# Side-chain substitutions in a nanobody designed against an SRPBCC family protein

The starting design was a nanobody (VHH) of 116 residues, modelled against an SRPBCC family protein from Cellulosimicrobium. Every structure and binding outcome described here was computed, and none was measured.

Target sequence: MGGTLFDREVSSTVAVAAPVEQAWRALLIVLGAEADVPGVPVAFGAMAGRLRDAVPGDGLAVRARVGGRAYELSAHLVPRGAQCDLTVDAAPDDVDGAQTDGRWHHHQAYQAMKRLVRALAREVSRVAGDAAGPVAR

Starting nanobody sequence: QVQLQESGGGLVQAGGSLRLSCVASGRTFGLYAMVWFRQAPGKERKFVAAIRGGITLYAESVKGRFTISRDNAKNTVHLQMNSLKPEDTAVYYCHSQDRSTGIEYWGKGTQVTVSS

Predicted starting complex, target first:
């Protein structure tokens, strides 16, 4: 529960104008995943990693590195009628967070991760929405 | 560094079929998904289908009629288009993006014309 660790997590939620199945496929496409099974490599922007867990149509987790720091990134889809919401979360690896000596490293990493998480969520929403077209808008 | 070339377009009557191909050459290792777009005259370019490994995504307007597939041995992606409609008339473009540099690659396009 420690309150200080609470501030290290970042999250972005976007509406996705597409059914969950379309959003799930778009998420995998944007991550460059070749399958939805653990161990496959993924990447987005400066993030590179491997799927750690994936539940089709529901969510996934990635063990990733960004700028030399390790992170756990996760994405979850929640149906909302014929559309869905996508939430992307990220948190630093406890080991990496404990290893840094300064708030400058945490602050810069925090801001970079915020930008990355927002960009990933927006890109998945865009790709899914483009695929869904006018009927699902 | 990467070149994409489409082929297989042509004139077909409504209800007919065409098979498009996109051959990728050069250093294709770092590319994201291979994607088909289409553009009708005076319209904006629209997403058609994408493939990466075993993962596919289709525009709703073509789902069930078009099938995207990949032949990794030949660095070729195919778009099988069945039950063609006049509204499928467009120039079809093959597209991808380098994962590390963000550089986008586009083919020159292949014309598909569906007559009613």

Residues are numbered sequentially along each chain, not by an antibody scheme. The nanobody lay against two target helices and an adjoining loop, mainly through CDR2. Its Ile55 packed against the target's Leu28, Ile29, Glu34 and Ala35, and its Leu57 against Gln22, Arg25, Ala26 and Ala131. Hydrogen bonds ran from nanobody Arg52, Gly54, Thr56 and Tyr58 to target Gly32, Glu34, Arg25 and Gln22, respectively. In CDR1, Ala33 touched the target's Ile29, while framework residues Phe47 and Glu60 met the helix end at target Asp130 to Ala132.

Each trial made substitutions in the best design so far, called the reference, and was compared with it.

1. With Arg52→Ser and Tyr58→Trp, both in CDR2, predicted affinity rose sharply. Arg52 had hydrogen-bonded to the backbone of the target's Gly32 and formed a salt bridge with Glu34. Serine gave up the salt bridge but bonded to the backbone of both Gly32 and Ala33, as a short hydroxyl side chain can when it lies close to a loop. Trp58 packed against the target's Arg25, whereas the tyrosine's contact had been a backbone hydrogen bond to Gln22. Packing on target Ile29 also shifted from nanobody Ala33 to Ala50. Neither substitution could be credited alone, and the pair was carried into the new reference.

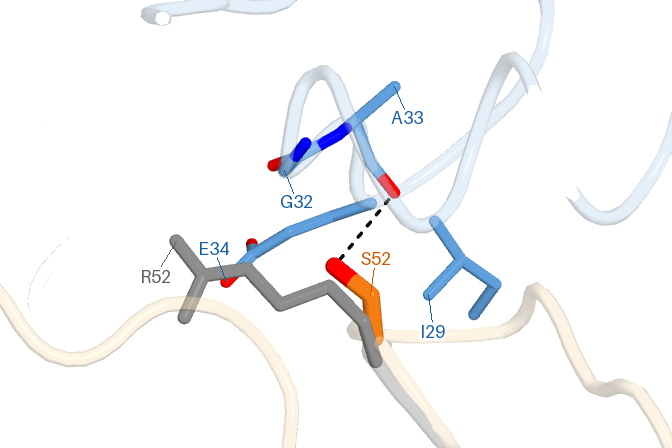
Arg52→Ser beside target Ile29, Gly32, Ala33 and Glu34, with the old side chain in gray, the new one in orange and the target's residues in blue. Dashes in these pictures mark polar contacts in a single prediction; the text follows the consensus of the predictions, so the two can differ.

2. Gly102→Phe, in CDR3, was predicted to be advantageous. Glycine had made no lasting contact with the target, but the phenylalanine ring packed against its Phe44 and Gly45, where a strand runs into a loop. The gain probably came from covering nonpolar surface that had been left unused. This variant became the reference.

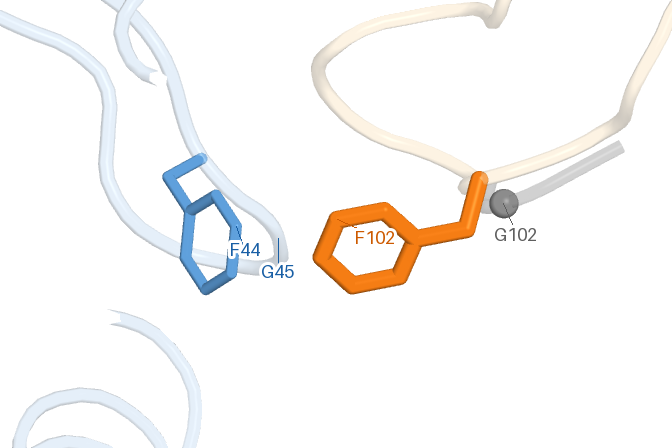
Gly102→Phe with target Phe44 and Gly45.

3. Predicted affinity rose with the combination of Ala33→Val in CDR1 and Trp58→Tyr and Ala59→Ser in CDR2. Alanine at nanobody position 33 had only grazed the target's Ile29, and the larger, branched valine packed against it. The restored Tyr58 merely brushed target Gln22 and Ala131, without the tryptophan's packing on Arg25 or its backbone bond to Gln22. Position 59 stayed at the fringe of Ala131. Better hydrophobic packing by valine was a plausible cause, though it was not tested separately. All three substitutions were kept.

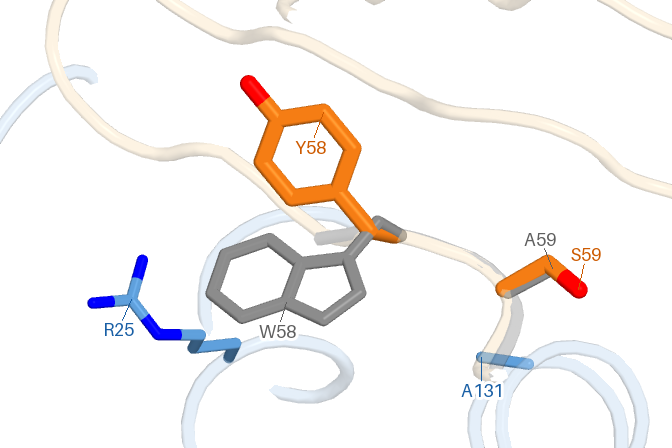
Trp58→Tyr and Ala59→Ser with target Arg25 and Ala131.

4. Ile55→Thr in CDR2, together with Ser100→Tyr in CDR3, was predicted to be severely damaging. The complex could not be modelled reliably, so only the old contacts were informative. Ile55 had rested on the target's Leu28, Ile29, Glu34 and Ala35, while Ser100 had scarcely reached Ala43, Gly45 and Ala46. Threonine may have been too small and polar for the first site, or tyrosine too bulky for the second. The reference stood.

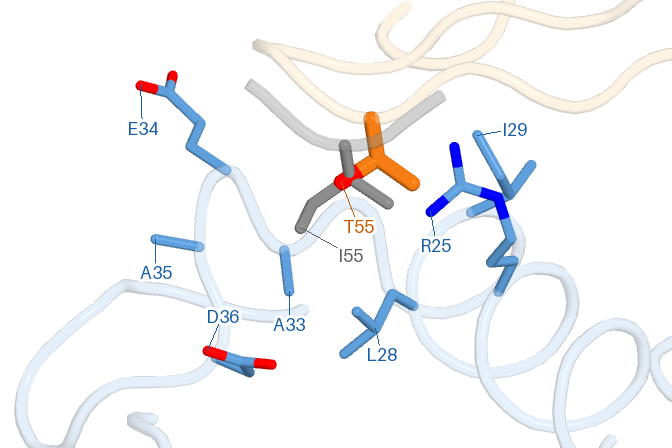
Ile55→Thr with target Arg25, Leu28, Ile29 and Ala33 to Asp36.

5. Combining Leu57→Phe in CDR2 with Arg99→Phe and Ser100→Arg in CDR3 made predicted affinity fall steeply. No dependable binding geometry emerged. Leu57 had fitted between the two target helices. Arg99 had packed on the target's Val30 and Ala43 and hydrogen-bonded to the backbone of Val30 and Gly45, whereas Ser100 had been peripheral. Phenylalanine has no side-chain hydrogen-bond donor to replace arginine's, and a ring at 57 may have crowded the helices, but the causes could not be separated. None of the three was retained.

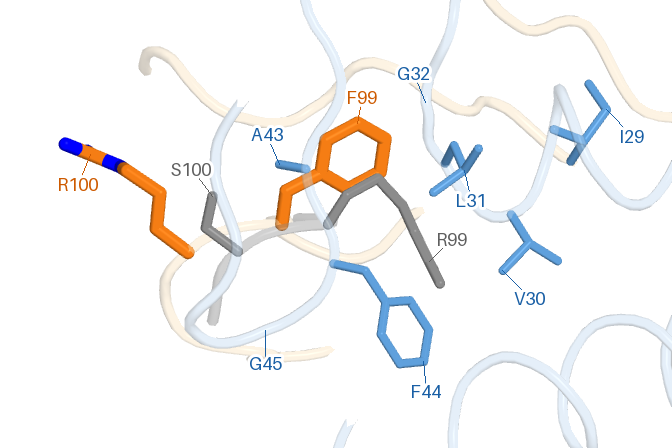
Arg99→Phe and Ser100→Arg, laid onto the reference pose, with target Ile29 to Gly32 and Ala43 to Gly45.

6. Ser59→Met was predicted to be tolerated, with affinity about the same. Like serine, methionine made only glancing contact with the target's Ala131, and the neighbouring nanobody Glu60 stopped packing on Ala132. The longer side chain apparently found nothing to fill at this edge of the interface. Serine remained in the reference.

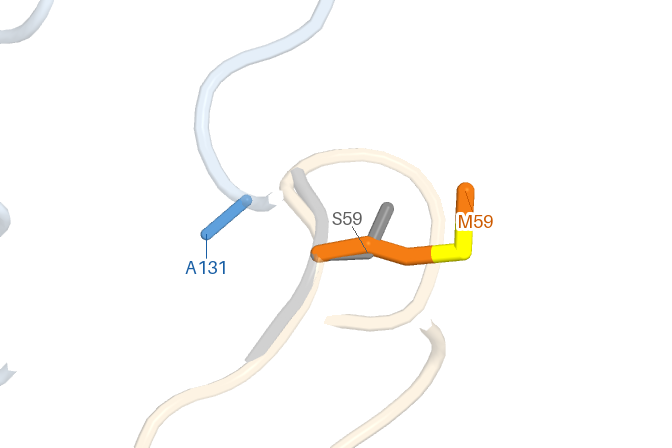
Ser59→Met with target Ala131.

7. The single substitution Ser52→Asp brought a large fall in predicted affinity. The variant could not be placed on the target with confidence. Serine had bonded to the backbone of the target's Gly32 and Ala33. Aspartate cannot donate a hydrogen bond as a hydroxyl does, and it would bring negative charge close to backbone carbonyls and to target Glu34. Either feature could explain the loss, and the substitution was dropped.

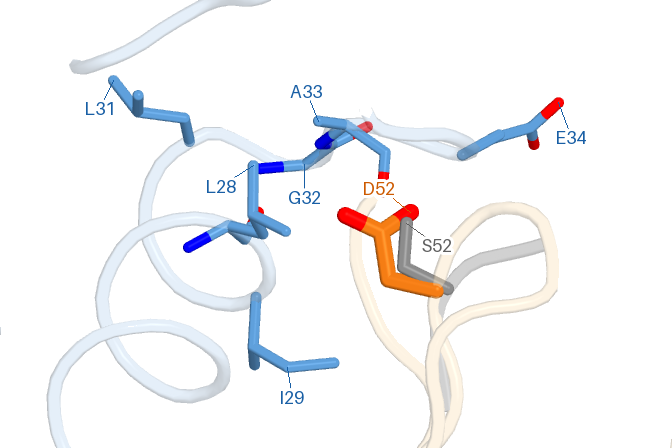
Ser52→Asp, laid onto the reference pose, with target Leu28, Ile29 and Leu31 to Glu34.

8. Ser52→Phe was predicted to be highly damaging. The ring packed against the target's Gly32, Ala33 and Glu34, but serine's hydrogen bonds were gone. Nanobody Glu60 gained packing on target Gln22, while Leu31 in CDR1 lost its hold on the strand formed by Pro41, Val42 and Ala43. The rigid ring may have shifted the nanobody while leaving backbone polar groups without partners. Together with the aspartate result, this suggested that the site favored a hydrogen-bond donor. Ser52 stayed.

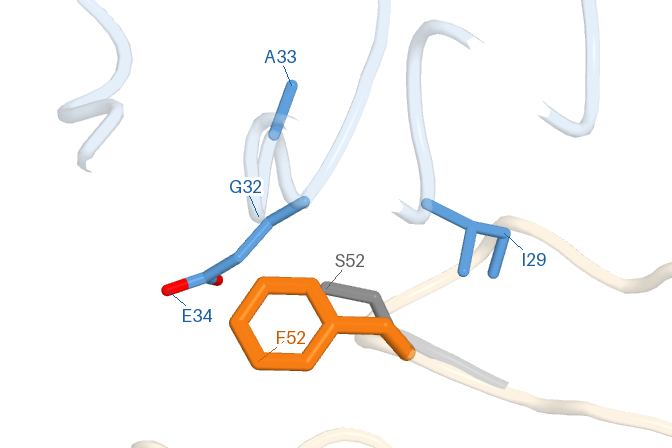
Ser52→Phe with target Ile29, Gly32, Ala33 and Glu34.

9. Predicted affinity fell heavily when Ser52→Gly, Ile55→Val and Leu57→Thr were made together in CDR2. The modelling gave no trustworthy arrangement of the two proteins. Glycine removed the hydroxyl that had met the target's Gly32 and Ala33, valine shortened the side chain on Leu28 and Ile29, and threonine put a smaller, polar group between the helices. The losses may have added up, but their shares were unknown. The reference was unchanged.

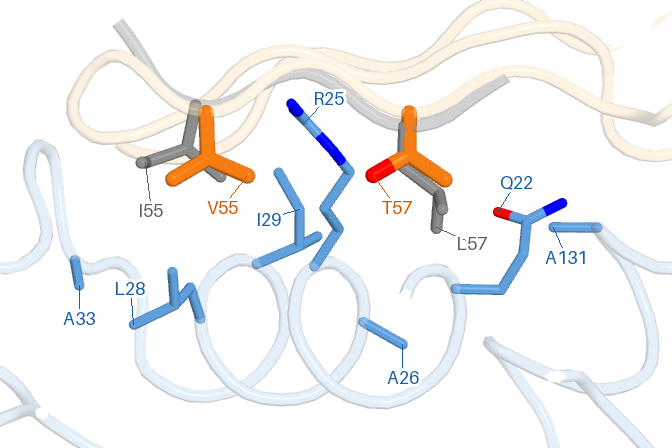
Leu57→Thr and Ile55→Val, laid onto the reference pose, with target Gln22, Arg25, Ala26, Leu28, Ile29, Ala33 and Ala131.

10. Ile55→Val with Tyr58→Arg lowered predicted affinity. Valine touched the same target residues as isoleucine had, and arginine, like tyrosine, only skimmed the target's Gln22 and Ala131. Farther away, nanobody Leu31 lost its packing on target Pro41 to Ala43. The contacts at the substituted positions did not explain the fall, although valine, one carbon smaller, may have filled its site less snugly. Neither substitution was kept.

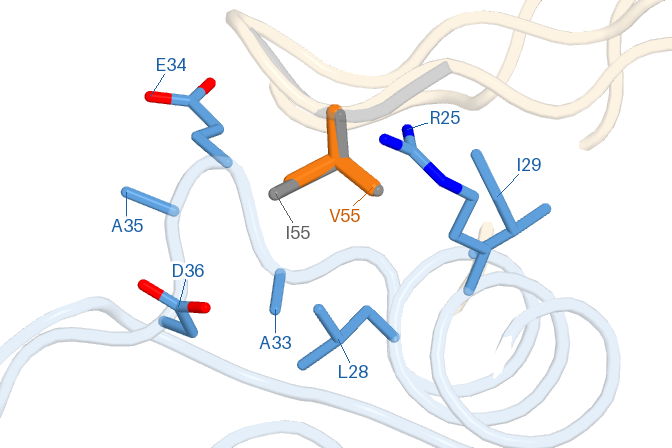
Ile55→Val with target Arg25, Leu28, Ile29 and Ala33 to Asp36.

11. The pair Ile55→Gly and Leu57→Thr was predicted to be very damaging. No credible complex was obtained. Glycine removed the whole side chain that had covered the target's Leu28 and Ile29, and threonine offered less nonpolar surface to Ala26 and Ala131. Even with Ser52 present, the interface seemed unable to spare both aliphatic side chains. The variant was set aside.

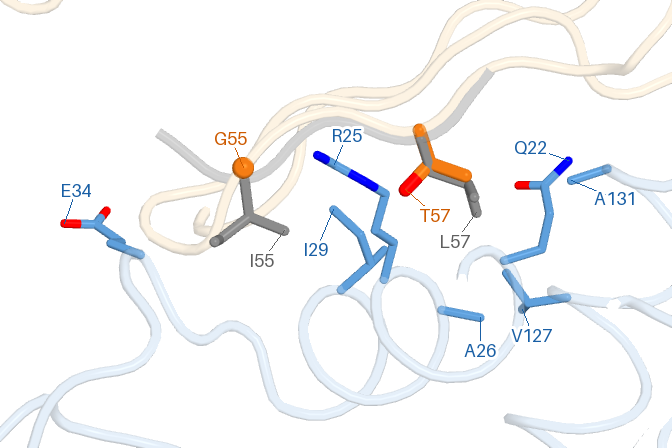
Leu57→Thr and Ile55→Gly, laid onto the reference pose, with target Gln22, Arg25, Ala26, Ile29, Glu34, Val127 and Ala131.

12. On its own, Leu57→Tyr caused predicted affinity to fall sharply. The nanobody's position on the target became uncertain. Leucine had lain among the target's Gln22, Arg25, Ala26 and Ala131, a space probably too tight for a long, flat ring with a polar tip. Variants carrying phenylalanine or threonine here had also fared badly, though in company with other substitutions, which was consistent with a site matched to leucine's size and shape. Leu57 was retained.

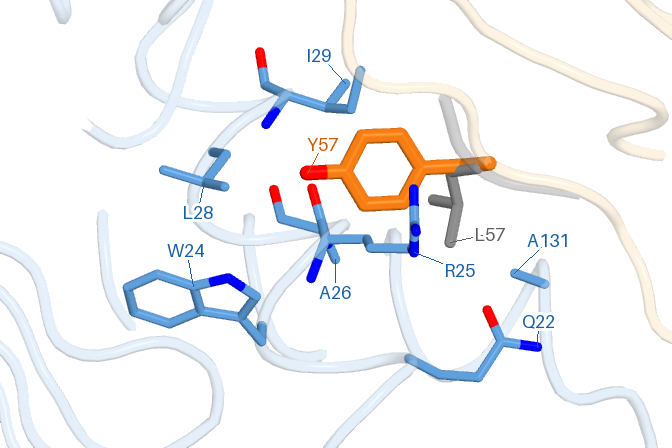
Leu57→Tyr, laid onto the reference pose, with target Gln22, Trp24, Arg25, Ala26, Leu28, Ile29 and Ala131.

13. Leu31→Ile in CDR1 and Ser59→Gly in CDR2 left predicted affinity essentially unchanged. Isoleucine preserved leucine's packing on the target's Pro41, Val42 and Ala43 and also reached Gly32. Glycine, like serine, had little contact with target Ala131. A salt bridge appeared between nanobody Arg99 and target Glu123, without any net benefit. The strand surface seemed to accept either aliphatic isomer, and the reference was not replaced.

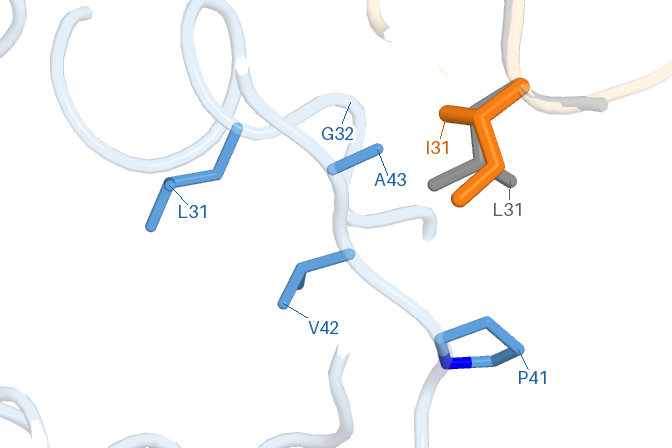
Leu31→Ile with target Gly32, Pro41, Val42 and Ala43.

14. Ser59→Tyr was predicted to be tolerated, bringing neither gain nor loss. Where serine had just grazed the target's Ala131, the ring packed on Ala131 and Gly133, but nanobody Glu60 lost its packing on Ala132. One peripheral contact may simply have been traded for another. The similar outcomes with serine, methionine, glycine and tyrosine suggested that this side chain mattered little. The reference kept serine.

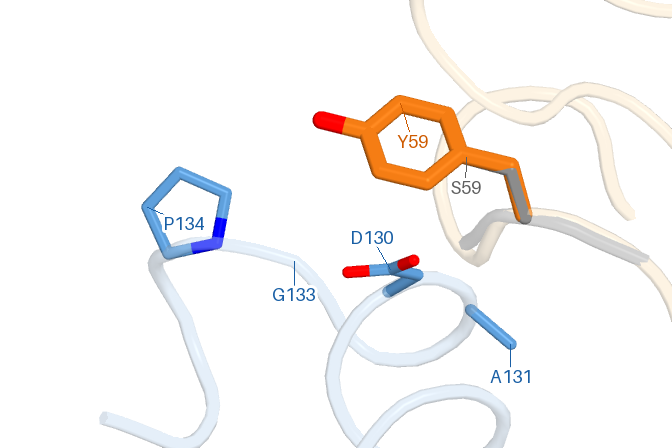
Ser59→Tyr with target Asp130, Ala131, Gly133 and Pro134.

15. A large fall in predicted affinity followed Leu31→Tyr in CDR1, combined with Gly53→Arg and Thr56→Asn in CDR2. Tyr31 made no stable contact, giving up leucine's packing on target Pro41 to Ala43. Arg53 packed on the target's Glu34 and formed a salt bridge with it, where glycine had hardly touched, and Asn56 kept threonine's hydrogen bonds to Arg25. However, nanobody Gly54 lost its backbone bond to target Glu34, Leu57 its packing on Gln22, and Arg99 its packing on Ala43. The new salt bridge apparently could not offset this wider loosening, for which no single substitution could be blamed. The variant was discarded.

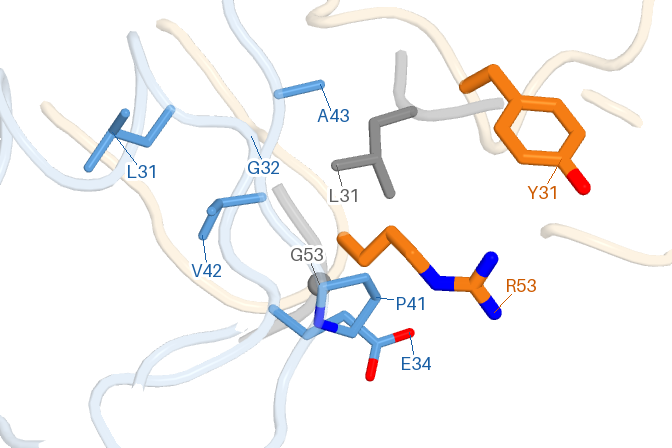
Leu31→Tyr and Gly53→Arg with target Leu31, Gly32, Glu34, Pro41, Val42 and Ala43.

The best design overall was the reference established in trial 3. It differed from the start by Ala33→Val, Arg52→Ser, Ala59→Ser and Gly102→Phe, position 58 having returned to tyrosine. Its predicted affinity was far higher than that of the starting design, and its interface was modelled with confidence.

Final nanobody sequence: QVQLQESGGGLVQAGGSLRLSCVASGRTFGLYVMVWFRQAPGKERKFVAAISGGITLYSESVKGRFTISRDNAKNTVHLQMNSLKPEDTAVYYCHSQDRSTFIEYWGKGTQVTVSS

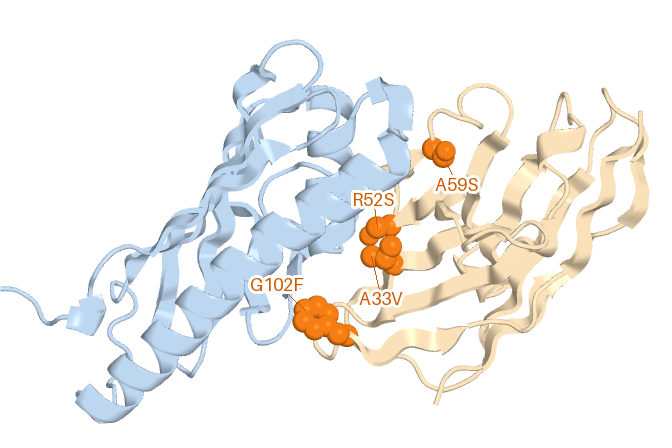
The whole final complex, with the target in pale blue, the nanobody in pale orange and the side chains that differ from the start as orange spheres.

For this target, the predictions favored a closely fitting aliphatic core: nanobody Ile55 on target Leu28 and Ile29, Leu57 between the helices, and Val33 and Ala50 against Ile29. They favored serine at 52 to bond with the target's loop backbone, leucine or isoleucine at 31 for the Pro41 to Ala43 strand, and phenylalanine at 102 against Phe44. Around these, the best model held hydrogen bonds from nanobody Gly54, Thr56, Glu60 and Arg99, packing by Phe47, and a salt bridge from Lys63 to target Glu21. Position 59 accepted varied side chains. The predictions argued most directly against aspartate or phenylalanine at 52 and tyrosine at 57. From combined substitutions, they also argued against smaller residues at 55 and 57, and against pursuing a salt bridge to target Glu34 at the expense of backbone hydrogen bonds and close packing.